# Design review: a minibinder for a bacterial ABM domain-containing protein

Target, the ABM domain-containing protein: MFVVLYRWSLIHGAEESFVSAWQEVTKYFLDNFDSLGSRLHKGDDGIWYAYAQWKSAEQRNFAAENSPDLEDVFKQMRNATKERYSEIVLDIHSDLLKRGNLD

Starting binder, 80 residues: NLENDTPAEAARKRREINNILYLISLALRKAGIIPSDEEVEEIRAELRAMARARGLSVEYLDRQIDHLKGVFRAKREAAQ

Backbone model:
Amino acid sequence: MFVVLYRWSLIHGAEESFVSAWQEVTKYFLDNFDSLGSRLHKGDDGIWYAYAQWKSAEQRNFAAENSPDLEDVFKQMRNATKERYSEIVLDIHSDLLKRGNLD
Amino acid sequence: NLENDTPAEAARKRREINNILYLISLALRKAGIIPSDEEVEEIRAELRAMARARGLSVEYLDRQIDHLKGVFRAKREAAQ
């Protein structure tokens, strides 16, 4: 299991463009590369966070490096981004989330 | 029959292709091998035959291999 937290500050007024591109990338990884999914969050500190899961770091890296179909979408994300902070790799130490809304 | 695939079936088939390419790429990296352009074309021929036999998209496979070929070429150049 590879768990990662991505963090961005966005250019003012570019939030819809960022979210649209982020959704397209995330759906593409779910559909084409066995991503375990991701959730995008707007923090109350003004920073945007995405929690993502993959089977391994190697699978995440392969998908990110081998998605030519996403070239323009990645560019759209970059153009909406004021600053992309270093990713934080997480290790699930305990998991007590409720999953009752999956059906 | 690719033309009758639902979007979900098409996606599953693309995931199968990408999983195979991932496993090959991982094996090459673990062995310390960066394949030549001609070695990539040998791999492509084998995978095309497999793709046809399994009803997978040869067109999508070729697009992904074209990109991966460029990745390997860049790695060879960086290693010189």
């Amino acid at each position: 299991m590879f768990v990662v937290l991505y963090r961005w500050s966005l250019i003012h007024g570019a939030e819809e463009s960022f979210v649209s591109a982020w959704q397209e990338v995330t759906k593409y990884f779910l559909d084409n590369f066995d991503s375990l999914g991701s959730r995008l969050h707007k923090g109350d500190d003004g920073i945007w966070y995405a929690y993502a899961q993959w089977k391994s770091a190697e699978q995440r890296n392969f998908a990110a490096e081998n998605s030519p179909d996403l070239e323009d979408v990645f560019k759209q994300m970059r153009n909406a981004t004021k600053e992309r902070y270093s990713e934080i790799v997480l290790d699930i130490h305990s998991d007590l989330l409720k999953r009752g809304n999956l059906d | 029959n690719l033309e009758n695939d639902t979007p979900a079936e098409a996606a599953r088939k693309r995931r199968e292709i990408n999983n195979i390419l991932y496993l090959i790429s991982l094996a090459l990296r673990k062995a310390g091998i960066i394949p030549s352009d001609e070695e990539v074309e040998e791999i492509r021929a084998e995978l095309r035959a497999m793709a046809r036999a399994r009803g997978l998209s040869v067109e999508y496979l070729d697009r992904q291999i074209d990109h991966l070929k460029g990745v390997f070429r860049a790695k060879r150049e960086a290693a010189q």

The site is acidic and partly aromatic. One stretch of the target supplies Y28, D31, N32, F33 and D34, and another supplies E58, Q59, F62 and E65 through D69. In the starting design, binder helix 1 runs from the first stretch across to target F62 and E58, while helix 3 lies along target residues 65 to 69.

All structures and binding effects here are computed estimates, with no experimental test. Each variant is compared with its parent, the best design so far, and all mutations are in the binder.

## 1. N19R/H67Y

Given N19R/H67Y, binding to the target is predicted to drop. Position 19 trades a hydrogen bond with target D34 for a salt bridge. Y67 still rests against target N66 and P68 but lacks the histidine's hydrogen bond to the E65 backbone. That loss may outweigh the new charge pair, though neither mutation is tested alone.

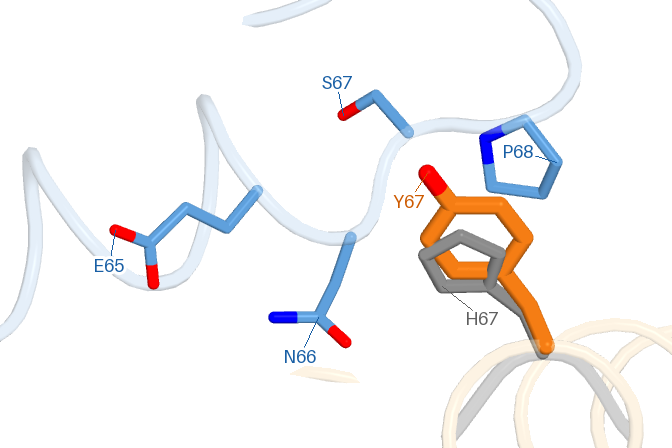
H67Y, with the old side chain gray, the new one orange, and target E65, N66, S67 and P68 blue. The close-ups each come from a single predicted structure, whose polar contacts are dashed; some don't hold up in repeat predictions, and the text doesn't count them.

## 2. R29G

What R29G does, basically, is leave predicted binding as it was. Glycine removes a salt bridge from helix 1 to target E58, suggesting that this pair contributes little. The starting design remains the parent.

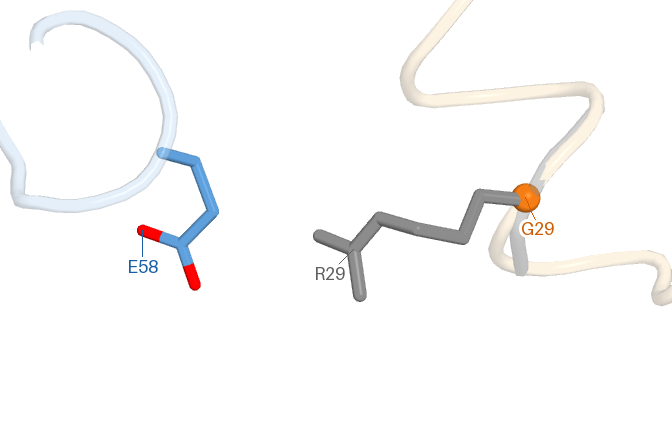
R29G beside target E58.

## 3. Y60H

Y60H is a predicted loss for binding. The tyrosine, on helix 3, only grazes target Y28, N32, F33 and D69, and histidine makes no lasting contact. The larger ring may fill space at the interface, but such faint contacts explain little.

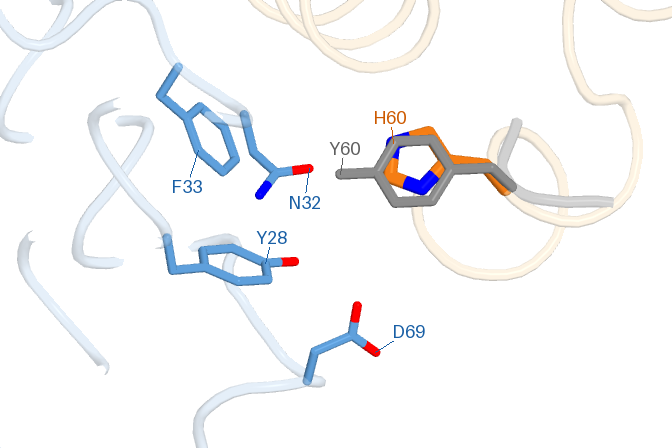
Y60H with target Y28, N32, F33 and D69.

## 4. A11E/R63M

If A11E/R63M is made, the binder is expected to bind far worse. On helix 1, E11 puts a negative charge beside target D31, where alanine sits in the parent. On helix 3, M63 touches target P68 and D69 but gives up the salt bridge to D69. Both mutations plausibly weaken the charge match to this acidic surface.

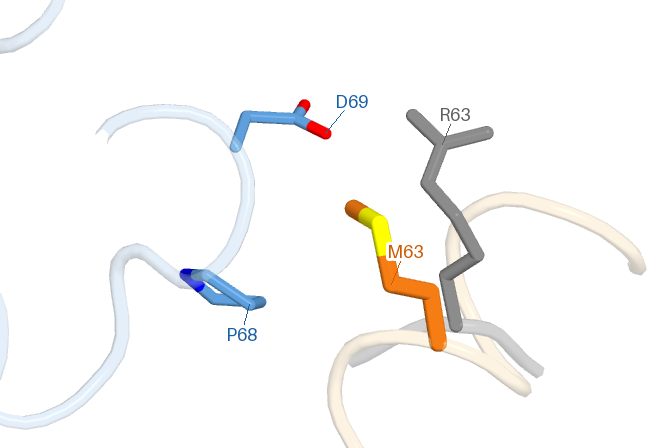
R63M near target P68 and D69.

## 5. L21I

With L21I, modelled binding drops. Both side chains reach target F62 from helix 1, so the contacts alone do not explain the difference. Isoleucine branches closer to the backbone and may fit less comfortably.

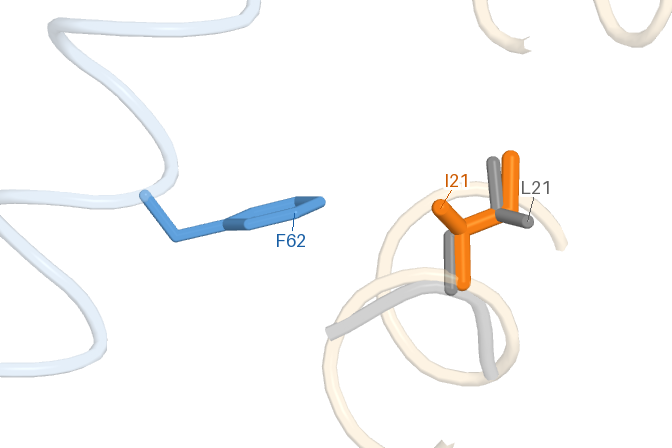
L21I and target F62.

## 6. Q64Y

What Q64Y does is sharply reduce predicted binding. The glutamine on helix 3 hydrogen-bonds to the backbone of target N66. Tyrosine instead bonds to target Y28 and lies against F33 and P68. Meanwhile, binder H67 gains a bond to target N66, and binder L21 loses touch with target F62. The bulky ring may shift the fit at a cost its new contacts cannot repay.

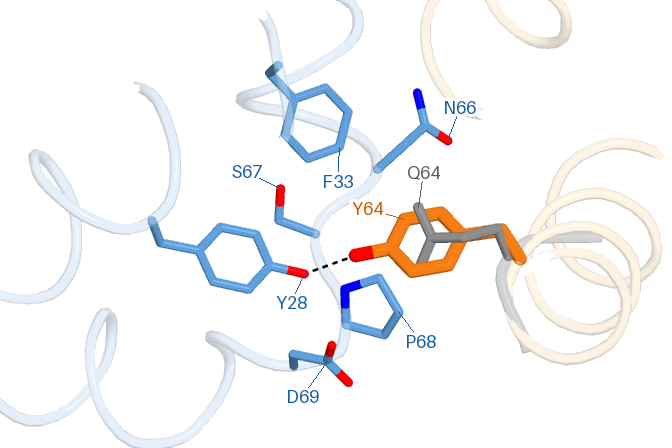
Q64Y among target Y28, F33, N66, S67, P68 and D69.

## 7. Q64R

Q64R is a predicted gain for binding. Arginine keeps the hydrogen bond to the target N66 backbone and adds positive charge near an acidic patch. That charge may account for the gain, since the other contact changes are losses: binder R14 and L21 stop nestling against target N32 and F62, respectively, and binder R63 loses its salt bridge to target D69. This variant becomes the parent.

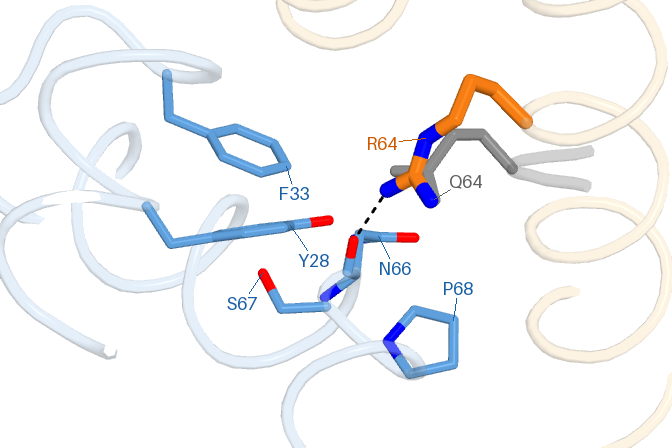
Q64R among target Y28, F33, N66, S67 and P68.

## 8. R14E/L26I

If R14E/L26I is made, the binder is predicted to bind far worse. In the parent, these helix 1 residues meet the target through a hydrogen bond from R14 to target N32 and contact between L26 and target E58. The variant cannot be placed reliably, so its contacts are unknown. Repulsion between E14 and target D31 is one possible cause.

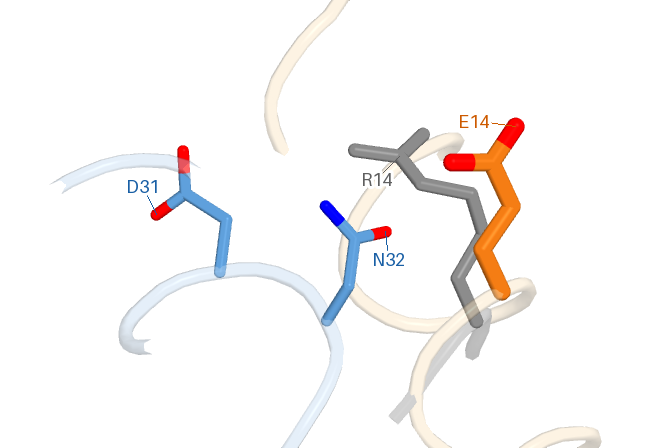
R14E with target D31 and N32.

## 9. R14N/Y22T

Given R14N/Y22T, computed binding drops steeply. The shorter N14 only brushes target N32, losing the hydrogen bond. T22, also on helix 1, still meets target Q59 and F62 but loses the tyrosine's contact with E58 and its hydrogen bond to S56. Binder H67 also switches its bond from the target E65 backbone to N66. Lost reach at either mutated position could be responsible.

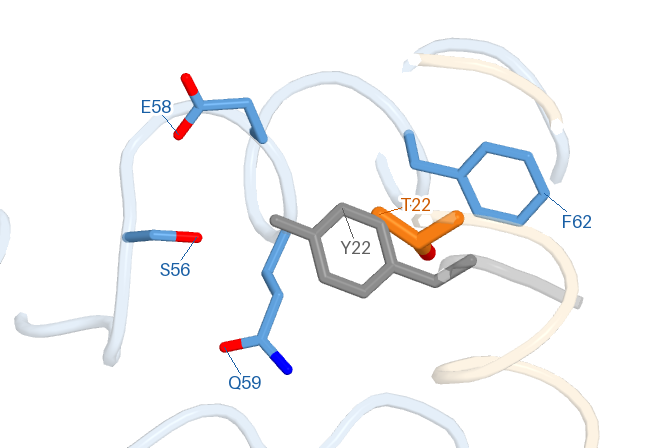
Y22T with target S56, E58, Q59 and F62.

## 10. Y22F/K75R

What Y22F/K75R does is boost predicted binding. F22 gives up the hydrogen bond to target S56 but keeps a ring against E58, Q59 and F62. On helix 3, R75 forms a salt bridge with target E65, where lysine has no stable contact. The hydroxyl appears dispensable and the new bridge plausibly helps, but their effects are not separated. Both mutations join Q64R in the parent.

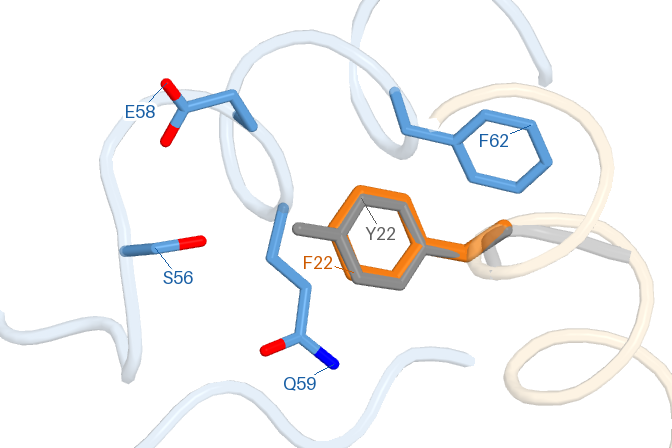
Y22F with target S56, E58, Q59 and F62.

## 11. Y60L

Y60L is a loss for modelled binding. The light touch on target N32 disappears, and binder R64 moves its hydrogen bond from the target N66 backbone to Y28. Together with Y60H, this suggests that the tyrosine helps shape its surroundings despite little direct contact.

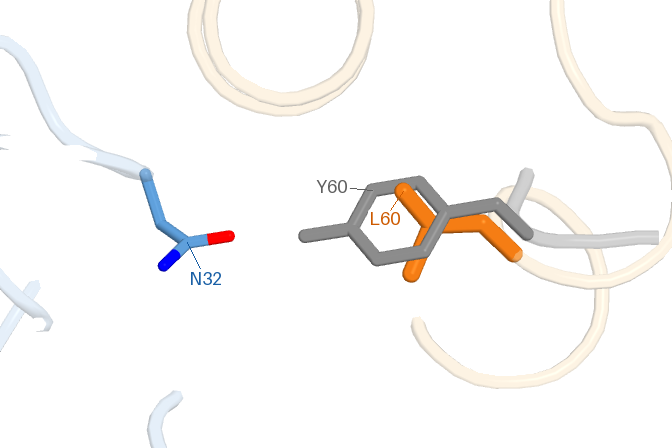
Y60L near target N32.

## 12. N18G/L26E

If N18G/L26E is made, the binder is expected to bind much worse. G18 loses the hydrogen bond to the target N32 backbone and the contact with F33, and glycine may loosen helix 1. E26 still touches target E58, now acid against acid. New polar contacts appear on helix 3, but binder R15 and R64 lose their bonds to the backbones of target D31 and N66. Either mutation could drive this rearrangement.

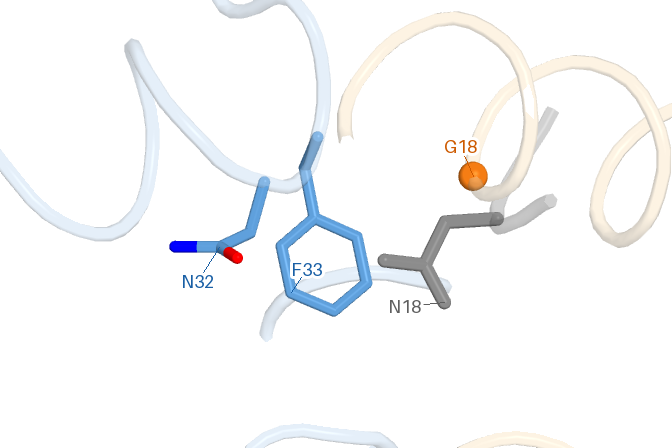
N18G beside target N32 and F33.

## 13. R14T

With R14T, predicted binding drops sharply. Threonine still hydrogen-bonds to target N32, so that bond does not explain the result. Arginine's length, or its positive charge near target D31, probably matters more than simply having a bond.

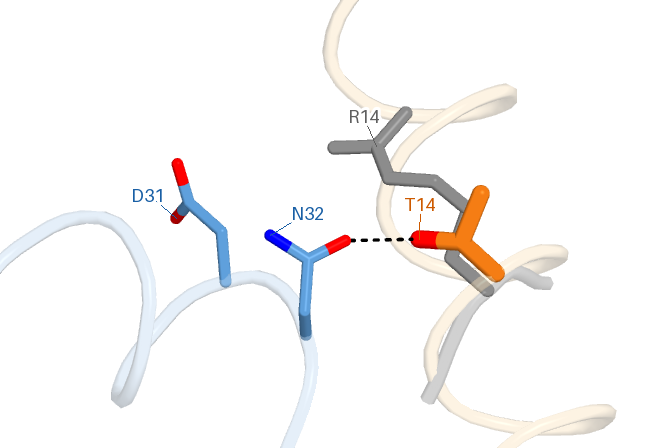
R14T beside target D31 and N32.

## 14. F22Y/R64Q

What F22Y/R64Q does is greatly reduce computed binding. Both positions return to their starting residues, with R75 retained. Y22 touches the same target residues as F22. Q64 keeps the bond to the target N66 backbone but loses the salt bridge to D69 that R64 makes in this parent. Binder R63 takes over that bridge, apparently without compensating. This agrees with variant 7, although F22Y may contribute too.

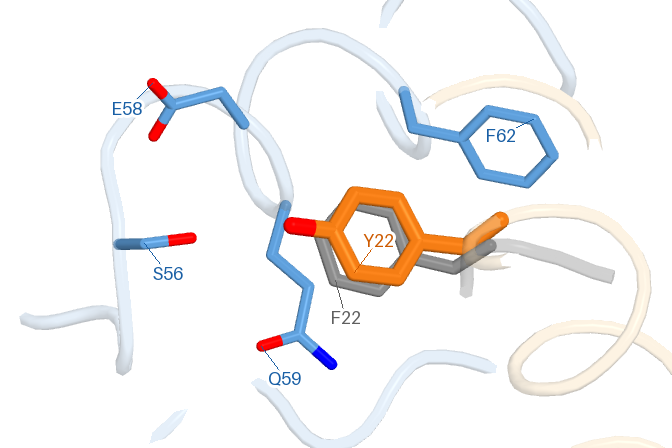
F22Y with target S56, E58, Q59 and F62.

## 15. E3P/E59A

E3P/E59A is predicted to be roughly binding-neutral. Neither binder position 3, in a loop, nor 59, on helix 3, holds a contact with the target before or after. Removing negative charge outside the contact surface seems to offer little, and the parent is unchanged.

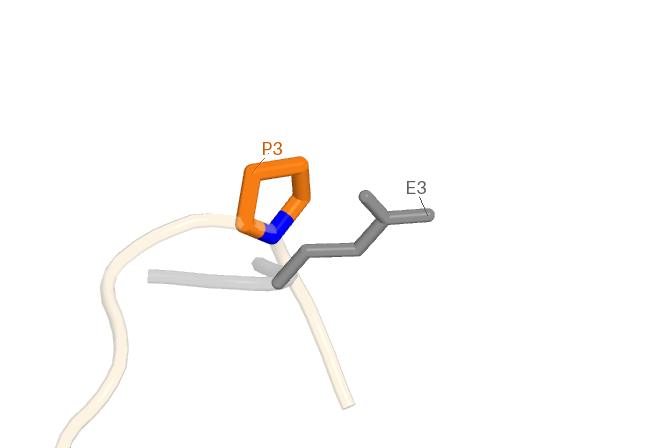
E3P, with no target residue close enough to draw.

## 16. R14I/V71K

If R14I/V71K is made, the binder is predicted to bind worse. I14 touches target N32 without the hydrogen bond. On helix 3, valine's snug contact with target E65 gives way to a bond from K71 to that residue's backbone. Binder H67 loses its own bond there, and binder R75 loses its salt bridge. Lysine may compete with these neighbours, though losing R14 could be enough to explain the decline.

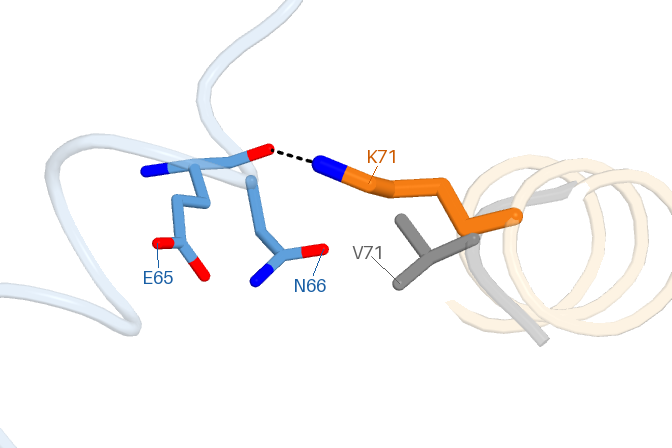
V71K next to target E65 and N66.

## 17. F22H

Given F22H, binding is expected to drop. Histidine still meets target E58, Q59 and F62, and binder L21 regains contact with target F62. No contact is lost, so the smaller, more polar ring may simply cover this patch less well.

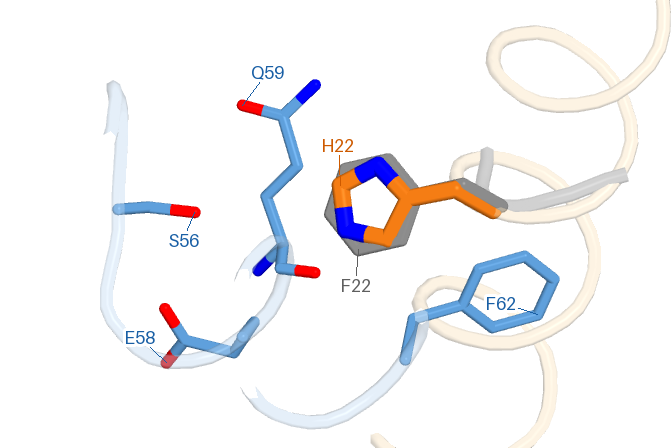
F22H with target S56, E58, Q59 and F62.

## The resulting design

The best design is variant 10, carrying Y22F/Q64R/K75R. It is predicted to bind far better than the start, and its interface is modelled with confidence.

Final sequence: NLENDTPAEAARKRREINNILFLISLALRKAGIIPSDEEVEEIRAELRAMARARGLSVEYLDRRIDHLKGVFRARREAAQ

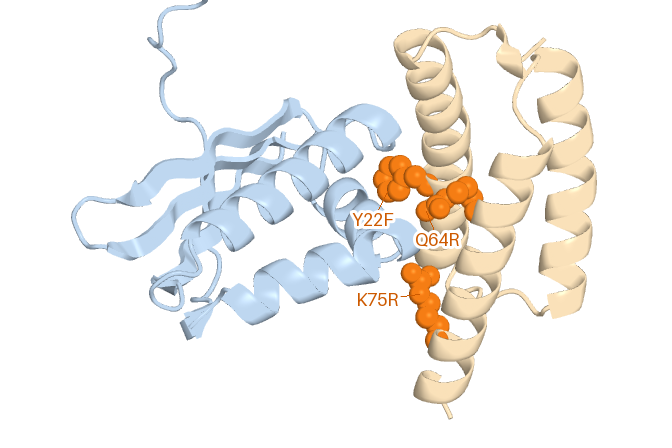
The final complex, with the target pale blue, the binder pale orange and the Y22F/Q64R/K75R side chains as orange spheres.

## What this target wants

The predictions favor positive charge placed beside the target's acids, together with hydrogen bonds to its backbone. On binder helix 1, R14, R15, N18 and N19 engage target residues 31 to 34. Every variant replacing R14 fares worse, with R14T isolating the effect. Binder position 22 favors a large aromatic ring against target E58, Q59 and F62, and position 21 prefers leucine to isoleucine.

On binder helix 3, the favored set is R64 at target N66 and D69, H67 at the target E65 backbone, and V71 and R75 against that same glutamate. Among these, only R64 has support from a single mutation. Binder Y60 is worth keeping despite its faint contacts, whereas the R29 salt bridge appears optional.

The predictions argue against tyrosine at binder position 64 and histidine at 22. With less certainty, because the mutations come in pairs, they also disfavor acids facing target D31 or E58, glycine at binder position 18, and lysine at 71.